Target, a HEAT repeat domain-containing protein from Micromonosporaceae: MLRNAQGDYARSLKLMRDKDPQLSEDGFHLLTLIAADHIDELIQEYRRDGPHRYWLLELIAGAGSPRAFDVLAEALDHEEESYRSRAEGGLRALDTKEARRLLFERGRRTR

Starting nanobody, numbered sequentially along the chain: QVKLEESGGGSVQAGGSLRLSCAASGHVYIGADMGWFRQVPGKEREGVARISRIGGITWYADSVRDRFTISQDNAKNTVYLQMNSLKLEDTAIYYCTLIYFGPEDPGKPEEVWGQGTQVTVSS

All structures and binding outcomes described here were computed rather than measured.

## Trial 1: Y29N

Y29, in the binder's CDR1, packed against the target's P21 and E25. Y29N improved predicted binding relative to the starting design and became the baseline, the design on which the next mutations were made. Asparagine gave up P21 but stayed against E25 and hydrogen-bonded to it. A small amide donor probably suited this carboxylate better than a bulky ring did.

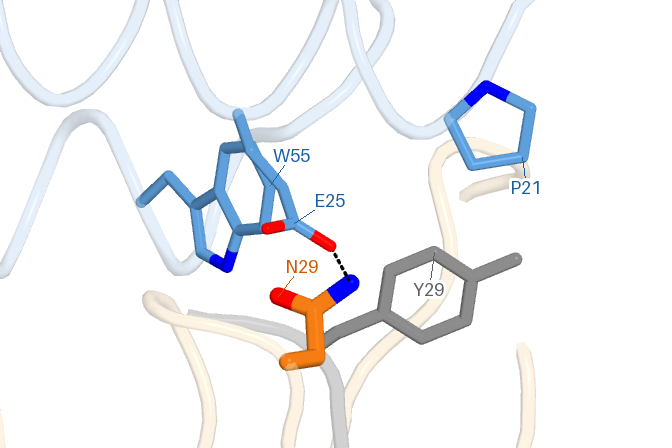
Y29N beside the target's P21, E25 and W55, with the old side chain gray, the new one orange and target residues blue. These views use one predicted model apiece and draw its polar contacts as dashes; the discussion ignores those that don't recur across predictions.

## Trial 2: I30L/I54D/P109S

The binder's I30 lay against the target's E25, F28 and H29, and I54 in CDR2 against F28, H29 and T32. P109 in CDR3 only grazed the target's E80. Computationally, the triple mutant bound far less favorably than the baseline and was dropped. No reliable pose emerged. Reshaping one isoleucine and replacing the other with a charge may have spoiled their shared hydrophobic contact, though no mutation was tested alone.

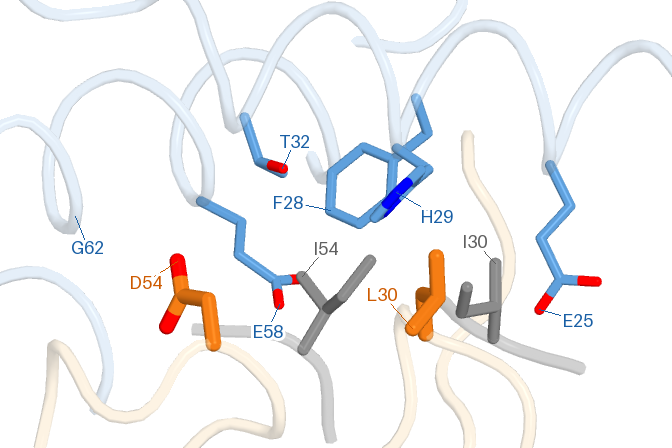
I30L and I54D with the target's E25, F28, H29, T32, E58 and G62.

## Trial 3: G102A

G102, in the binder's CDR3, had no stable contact with the target. G102A was predicted to be strongly affinity-reducing and was discarded. The complex could not be modelled with confidence, and lost contacts offered no explanation. Glycine permits backbone angles that alanine resists, so the loop may have needed it to position the neighboring F101 and P103.

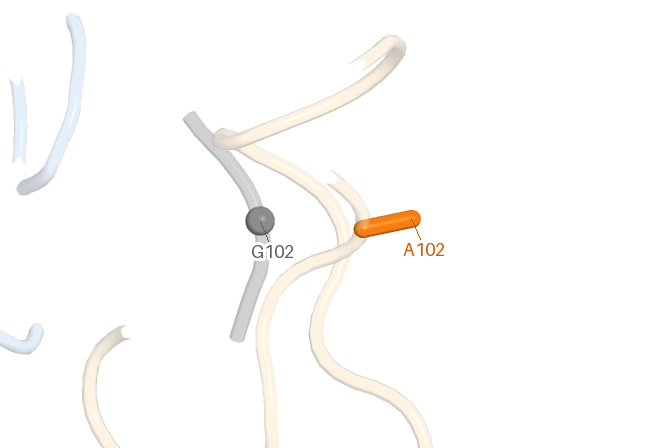
G102A laid onto the earlier design's pose, with no target residue close enough to be drawn.

## Trial 4: R50K/S52A

In the binder's CDR2, R50 formed a salt bridge with the target's E81 and a hydrogen bond with S85, while S52 hydrogen-bonded to the target's E58. Together the mutations greatly stabilized the modelled complex, giving a new baseline. Lysine preserved arginine's interactions, and alanine packed against E58 in place of the hydrogen bond. The slimmer cation may have fitted better, or the hydroxyl may not have repaid the cost of shedding water; the two effects were not separated.

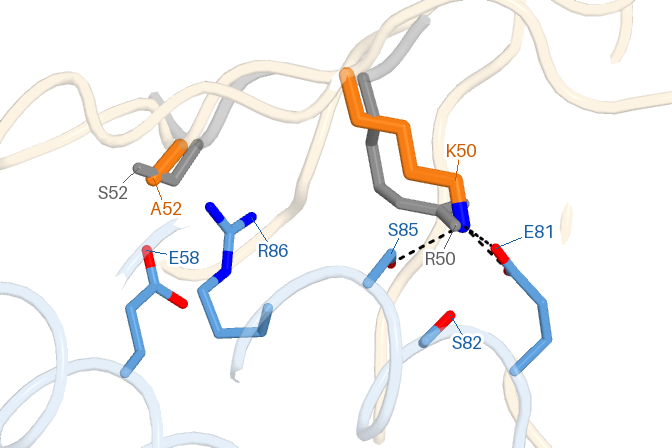
R50K/S52A with the target's E58, E81, S82, S85 and R86.

## Trial 5: I30N

The binder's I30 hydrogen-bonded to the target's E25 through its backbone and packed on E25, F28 and H29. I30N reduced predicted binding, so isoleucine stayed. Asparagine held on to E25 but left F28 and H29. Although the binder's I54 picked up F28, its H27 lost a hydrogen bond to E25. A polar amide was probably a poor partner for the rings on this helix.

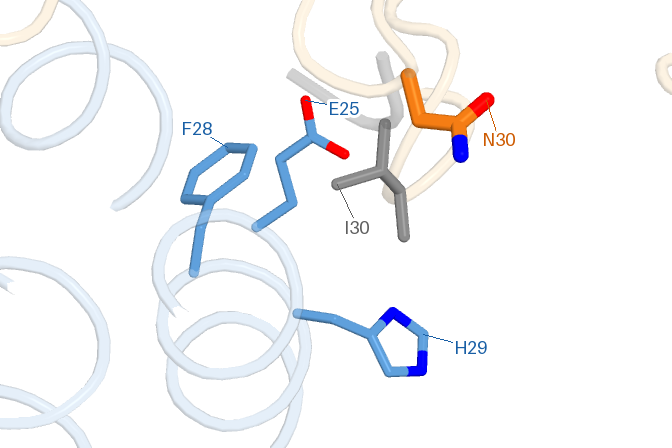
I30N with the target's E25, F28 and H29.

## Trial 6: I99F

I99, in the binder's CDR3, made only glancing contact with the target's S82. Computationally, the binder carrying I99F bound more favorably than the baseline and replaced it. Phenylalanine touched S82 just as lightly, so the contacts did not explain the gain. The ring may have supported the loop from within the nanobody.

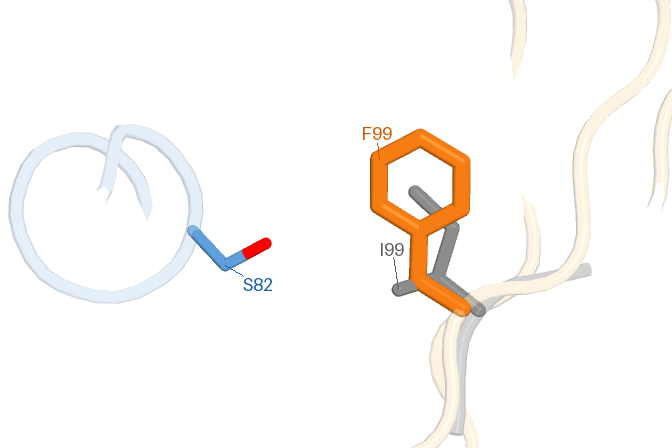
I99F with the target's S82.

## Trial 7: I30F

In this baseline, the binder's I30 packed on the target's E25 and H29, with its backbone bonded to E25. I30F was a strongly affinity-reducing change in the prediction and was not kept. Phenylalanine retained those contacts, and the binder's CDR2 gained some packing, but its H27 and N29 lost their hydrogen bond and packing, respectively, with E25. The larger ring probably displaced its neighbors, suggesting that shape mattered here as well as hydrophobicity.

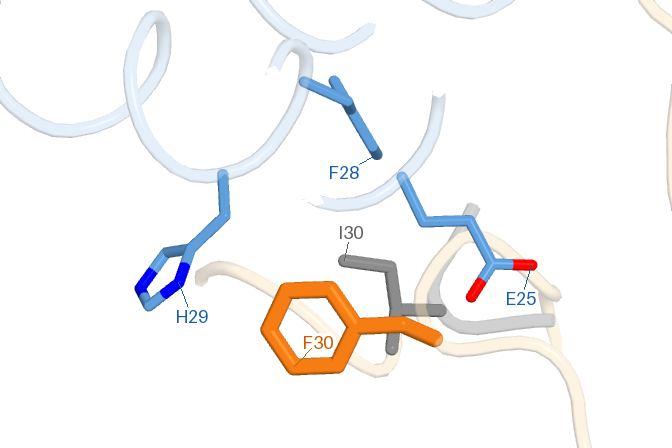
I30F with the target's E25, F28 and H29.

## Trial 8: G31A/I57L/D105N

The binder's G31 made a backbone hydrogen bond to the target's W55. I57, in CDR2, packed on the target's G62 and G89 with its backbone bonded to R86, and D105, in CDR3, hydrogen-bonded to the target's Y83. The combination stabilized the modelled complex, and all three mutations entered the baseline.

A31 packed on the target's F28 and W55, L57 covered A61, G89 and G90 while keeping the R86 bond, and N105 made no lasting contact. The binder's F101 and P103 also engaged W55, and K50 regained its salt bridge to E81, while N29 and K50 lost hydrogen bonds. Leucine plausibly suited the shallow surface left by the target's alanine and glycines, but this trial could not apportion credit.

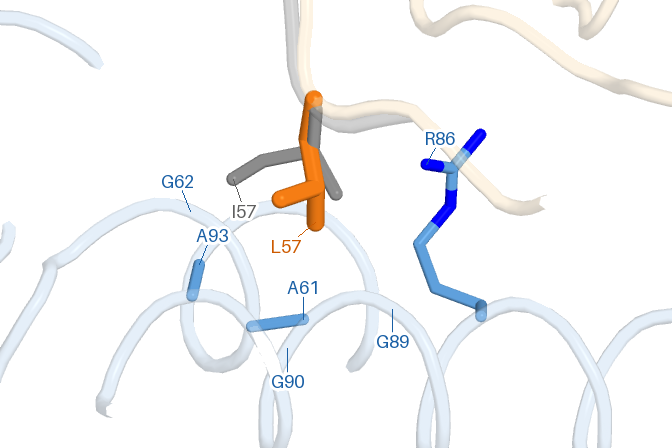
I57L with the target's A61, G62, R86, G89, G90 and A93.

## Trial 9: N29Y/L57E/F99A

The binder's N29 rested on the target's E25 and W55, L57 covered A61, G89 and G90, and F99 brushed E81 and S82. The three mutations sharply reduced predicted binding and were rejected. No dependable pose was found. Placing a carboxylate on a nonpolar patch was a plausible cause, but the variant also undid the earlier gains at binder positions 29 and 99.

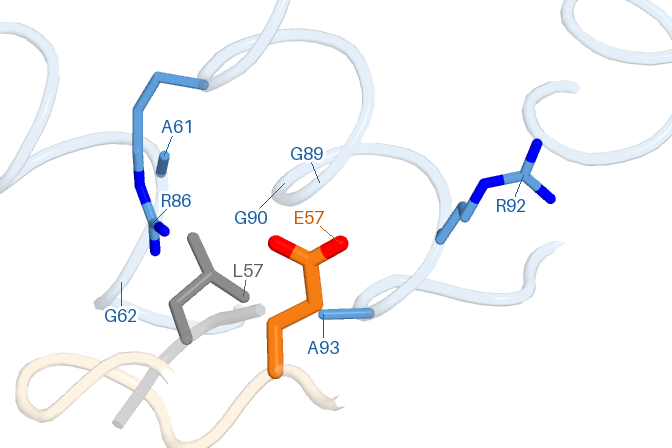
L57E with the target's A61, G62, R86, G89, G90, R92 and A93.

## Trial 10: I30V/A32Y/P106V

The binder's I30 sat on the target's E25, F28 and H29, and A32 barely reached E58. P106, in CDR3, packed on the target's R53 and made a backbone hydrogen bond to Y83. Computationally, this variant bound much less favorably than the baseline and was set aside. Without a trustworthy pose, the cause remained open: valine could have underfilled position 30, tyrosine crowded position 32, or the loss of proline loosened CDR3.

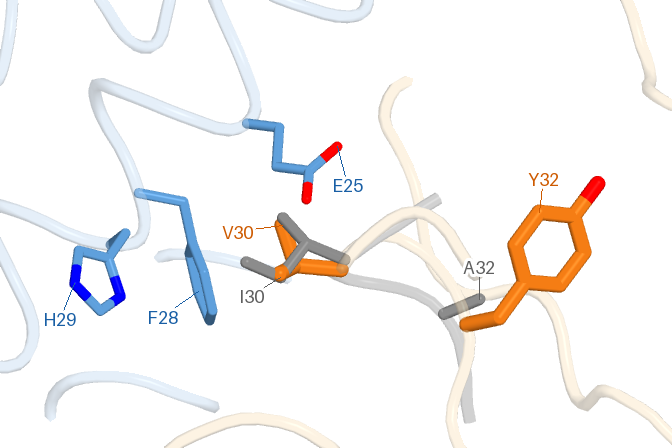
I30V and A32Y with the target's E25, F28 and H29.

## Trial 11: N29K/D33E/A52S

The binder's N29 packed on the target's E25 and W55. D33, in CDR1, formed a salt bridge with the target's R86 and both packed on and hydrogen-bonded to Y54, despite lying near the like-charged E58. A52 lightly touched E58 and R86. The variant was predicted to lower affinity greatly and was not retained.

K29 packed on E25 alone, with no salt bridge, and S52 remained marginal. E33 kept R86 but lost Y54, and the binder's H27 and I30 also lost contacts. Glutamate may have been too long to serve both partners, although its effect was not isolated.

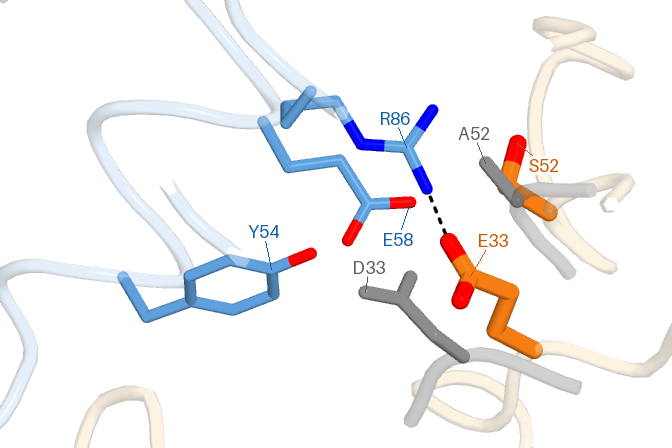
D33E and A52S with the target's Y54, E58 and R86.

## Trial 12: F99R

The binder's F99 skimmed the target's E81 and S82. F99R destabilized the modelled complex, and phenylalanine remained. Arginine nevertheless formed salt bridges with the target's E80 and E81 and a hydrogen bond with S82, while the binder's P103 came away from W55. The new charge pairs perhaps failed to repay their desolvation cost, or the loop lost support from the ring.

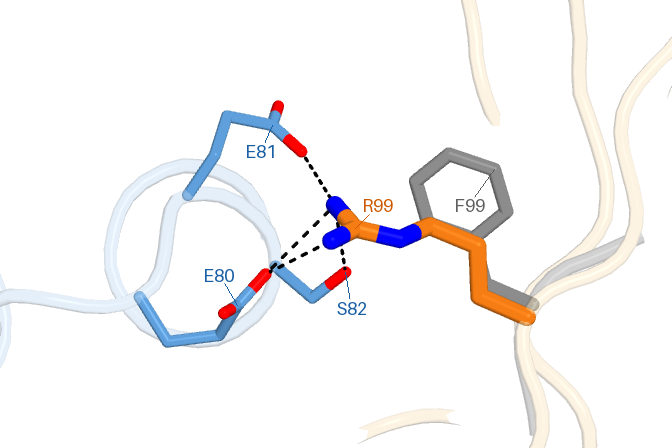
F99R with the target's E80, E81 and S82.

## Trial 13: L57Y

The binder's L57 packed on the target's A61, G89 and G90, with its backbone bonded to R86. L57Y greatly weakened predicted binding and was abandoned. Tyrosine extended the packing to the target's G62 and A93 and hydrogen-bonded to the backbone of A61 and G62. However, the pose shifted, separating the binder's I30 from packing on E25 and its D33 from Y54. Accommodating the ring apparently cost more in CDR1 than it gained locally.

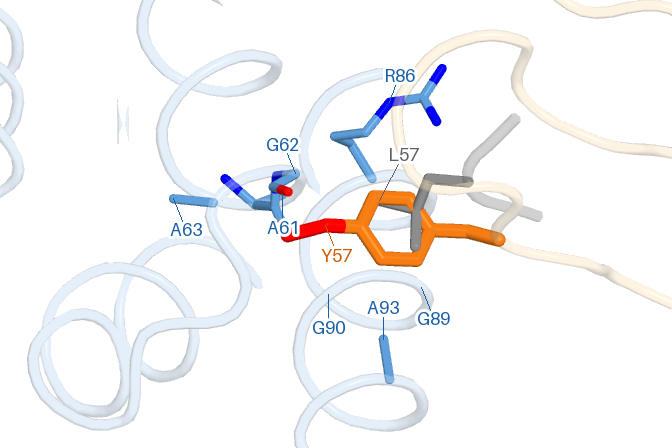
L57Y with the target's A61, G62, A63, R86, G89, G90 and A93.

## Trial 14: D33W

The binder's D33 engaged the target's Y54 and R86 while sitting close to E58. Computationally, D33W bound far less favorably than the baseline, so aspartate was kept. No credible pose was obtained. Tryptophan would have removed any repulsion from E58, but it could not form the salt bridge and was probably too large for the site.

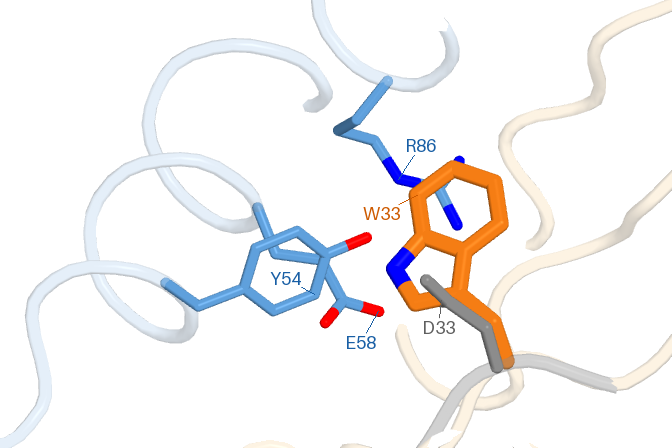
D33W laid onto the earlier design's pose, with the target's Y54, E58 and R86.

## Trial 15: A31G

The binder's A31 packed on the target's F28 and W55. The reversion A31G was predicted to be roughly affinity-neutral, and the baseline kept alanine. Glycine restored the backbone hydrogen bond to W55, and the binder's N29 regained its bond to E25, while CDR3 lost contacts with W55 and E80. These changes seemed to balance, suggesting that the gain in trial 8 owed more to I57L, D105N or both.

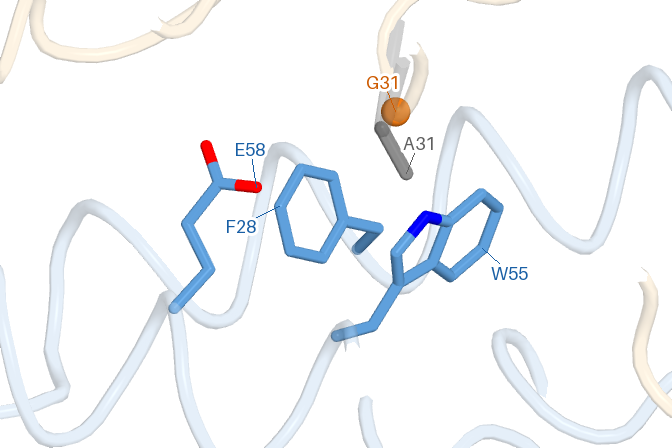
A31G with the target's F28, W55 and E58.

## Trial 16: L57Q

The binder's L57 filled the surface over the target's A61, G89 and G90. L57Q severely destabilized the modelled complex and was not adopted. Glutamine barely met this patch, the pose moved, and the binder's I30 and D33 lost their hydrogen bonds to the target's E25 and Y54. Since glutamine is close to leucine in size, the result suggested a need for nonpolar character as well as fit.

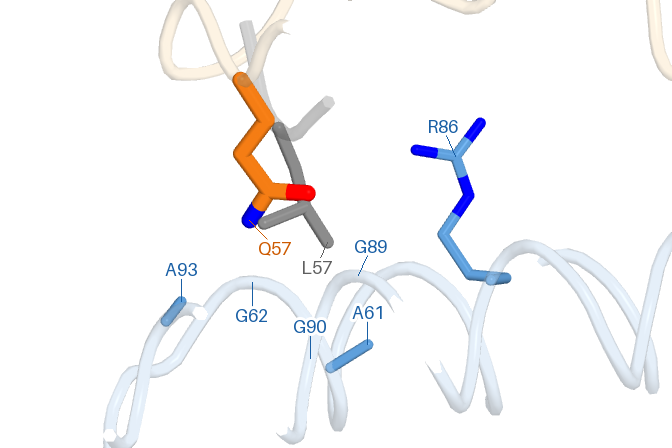
L57Q with the target's A61, G62, R86, G89, G90 and A93.

## Trial 17: N29Y/K50R/E104Y

The binder's N29 lay on the target's E25 and W55, and K50 paired with E81 while packing on and hydrogen-bonding to S85. E104, in CDR3, had no persistent partner. These mutations cut predicted binding sharply, and none was carried forward.

Y29 packed only on E25, R50 kept its polar interactions but not the S85 packing, and Y104 grazed the target's K19. Despite some new contacts elsewhere, the binder's H27 lost E25 and D33 lost Y54. The result agreed with the earlier preference for N29 and K50 without singling out either.

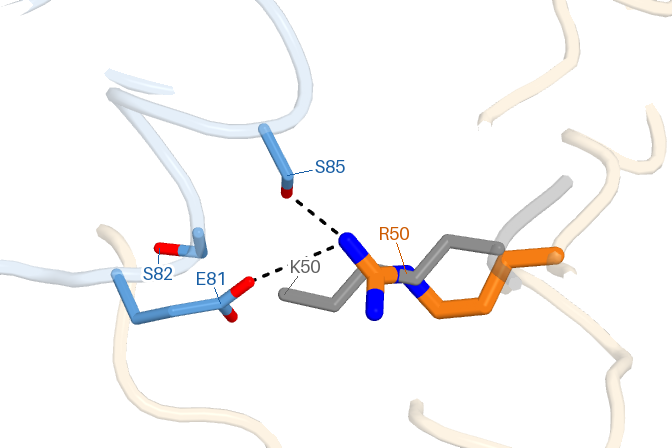
K50R with the target's E81, S82 and S85.

## Trial 18: L57F/E104Q/K108Y

The binder's L57 lay over the target's A61, G89 and G90, whereas E104 and K108 in CDR3 had no steady contacts. Computationally, the triple mutant bound much less favorably, and the baseline stood. F57 spread onto the target's G62, R86 and A93, Q104 packed on P51, and Y108 found no partner. The pose shifted, and the binder's I30 and D33 lost the same contacts as with L57Y. That resemblance implicated the ring at position 57, though it did not exclude the other mutations.

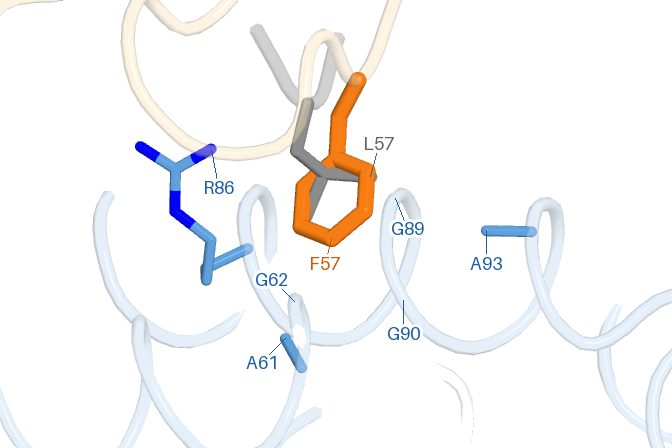
L57F with the target's A61, G62, R86, G89, G90 and A93.

## Trial 19: F101M

F101, in the binder's CDR3, packed among the target's Y54, E80, S82 and Y83, with a backbone hydrogen bond to W55. F101M was predicted to be strongly affinity-reducing and was discarded. Methionine kept only the Y54 packing and the backbone bond. The binder's K50 lost its salt bridge to E81, P103 left W55, and P106 lost its bond to Y83. A flexible chain probably could not replace a flat ring that filled the site and braced its neighbors.

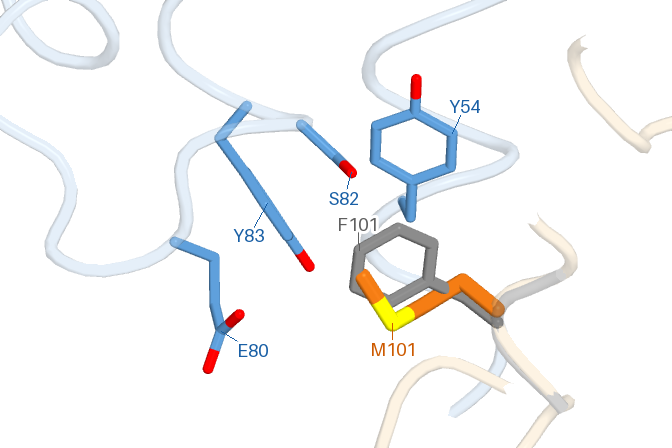
F101M with the target's Y54, E80, S82 and Y83.

## The final design

The best design came from trial 8 and carried Y29N/G31A/R50K/S52A/I57L/I99F/D105N. It was predicted to bind far better than the starting nanobody, with a confidently modelled interface.

Final sequence: QVKLEESGGGSVQAGGSLRLSCAASGHVNIAADMGWFRQVPGKEREGVAKIARIGGLTWYADSVRDRFTISQDNAKNTVYLQMNSLKLEDTAIYYCTLFYFGPENPGKPEEVWGQGTQVTVSS

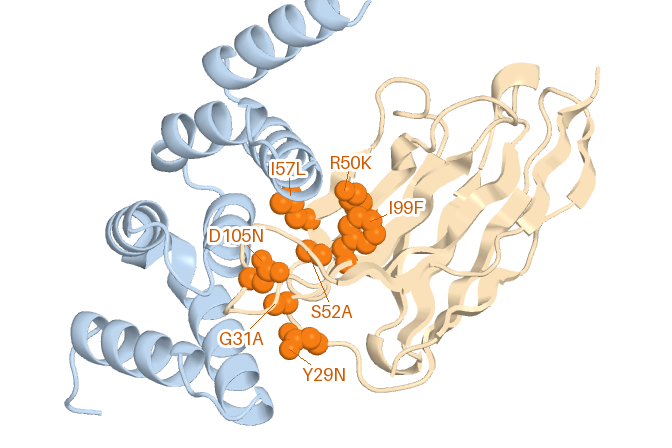
The whole final complex, with the target pale blue, the binder pale orange and side chains that differ from the start as orange spheres.

## What the predictions favor

On the target helix bearing E25, F28 and H29, the predictions favor isoleucine at binder position 30, beside H27 and a small polar N29. Position 31 accepts glycine or alanine. The target's Y54 and R86 are best served by a short acid at binder position 33, and its E81 and S85 by lysine at 50, which was favored together with alanine at 52.

The target's A61, G89 and G90 call for a medium-sized aliphatic residue such as leucine at binder position 57. In CDR3, the predictions favor phenylalanine at 101 against the target's Y54 and Y83, phenylalanine at 99, and glycine at 102. The binder's W59, R65, Y100 and P103 also form part of the modelled interface but were never varied.

The changes to avoid are aromatic or polar side chains at binder positions 30 and 57, extra bulk at 33 or 102, and loss of the rings at 99 or 101. Added salt bridges or wider packing at one position did not improve predicted binding when they came at the expense of contacts elsewhere.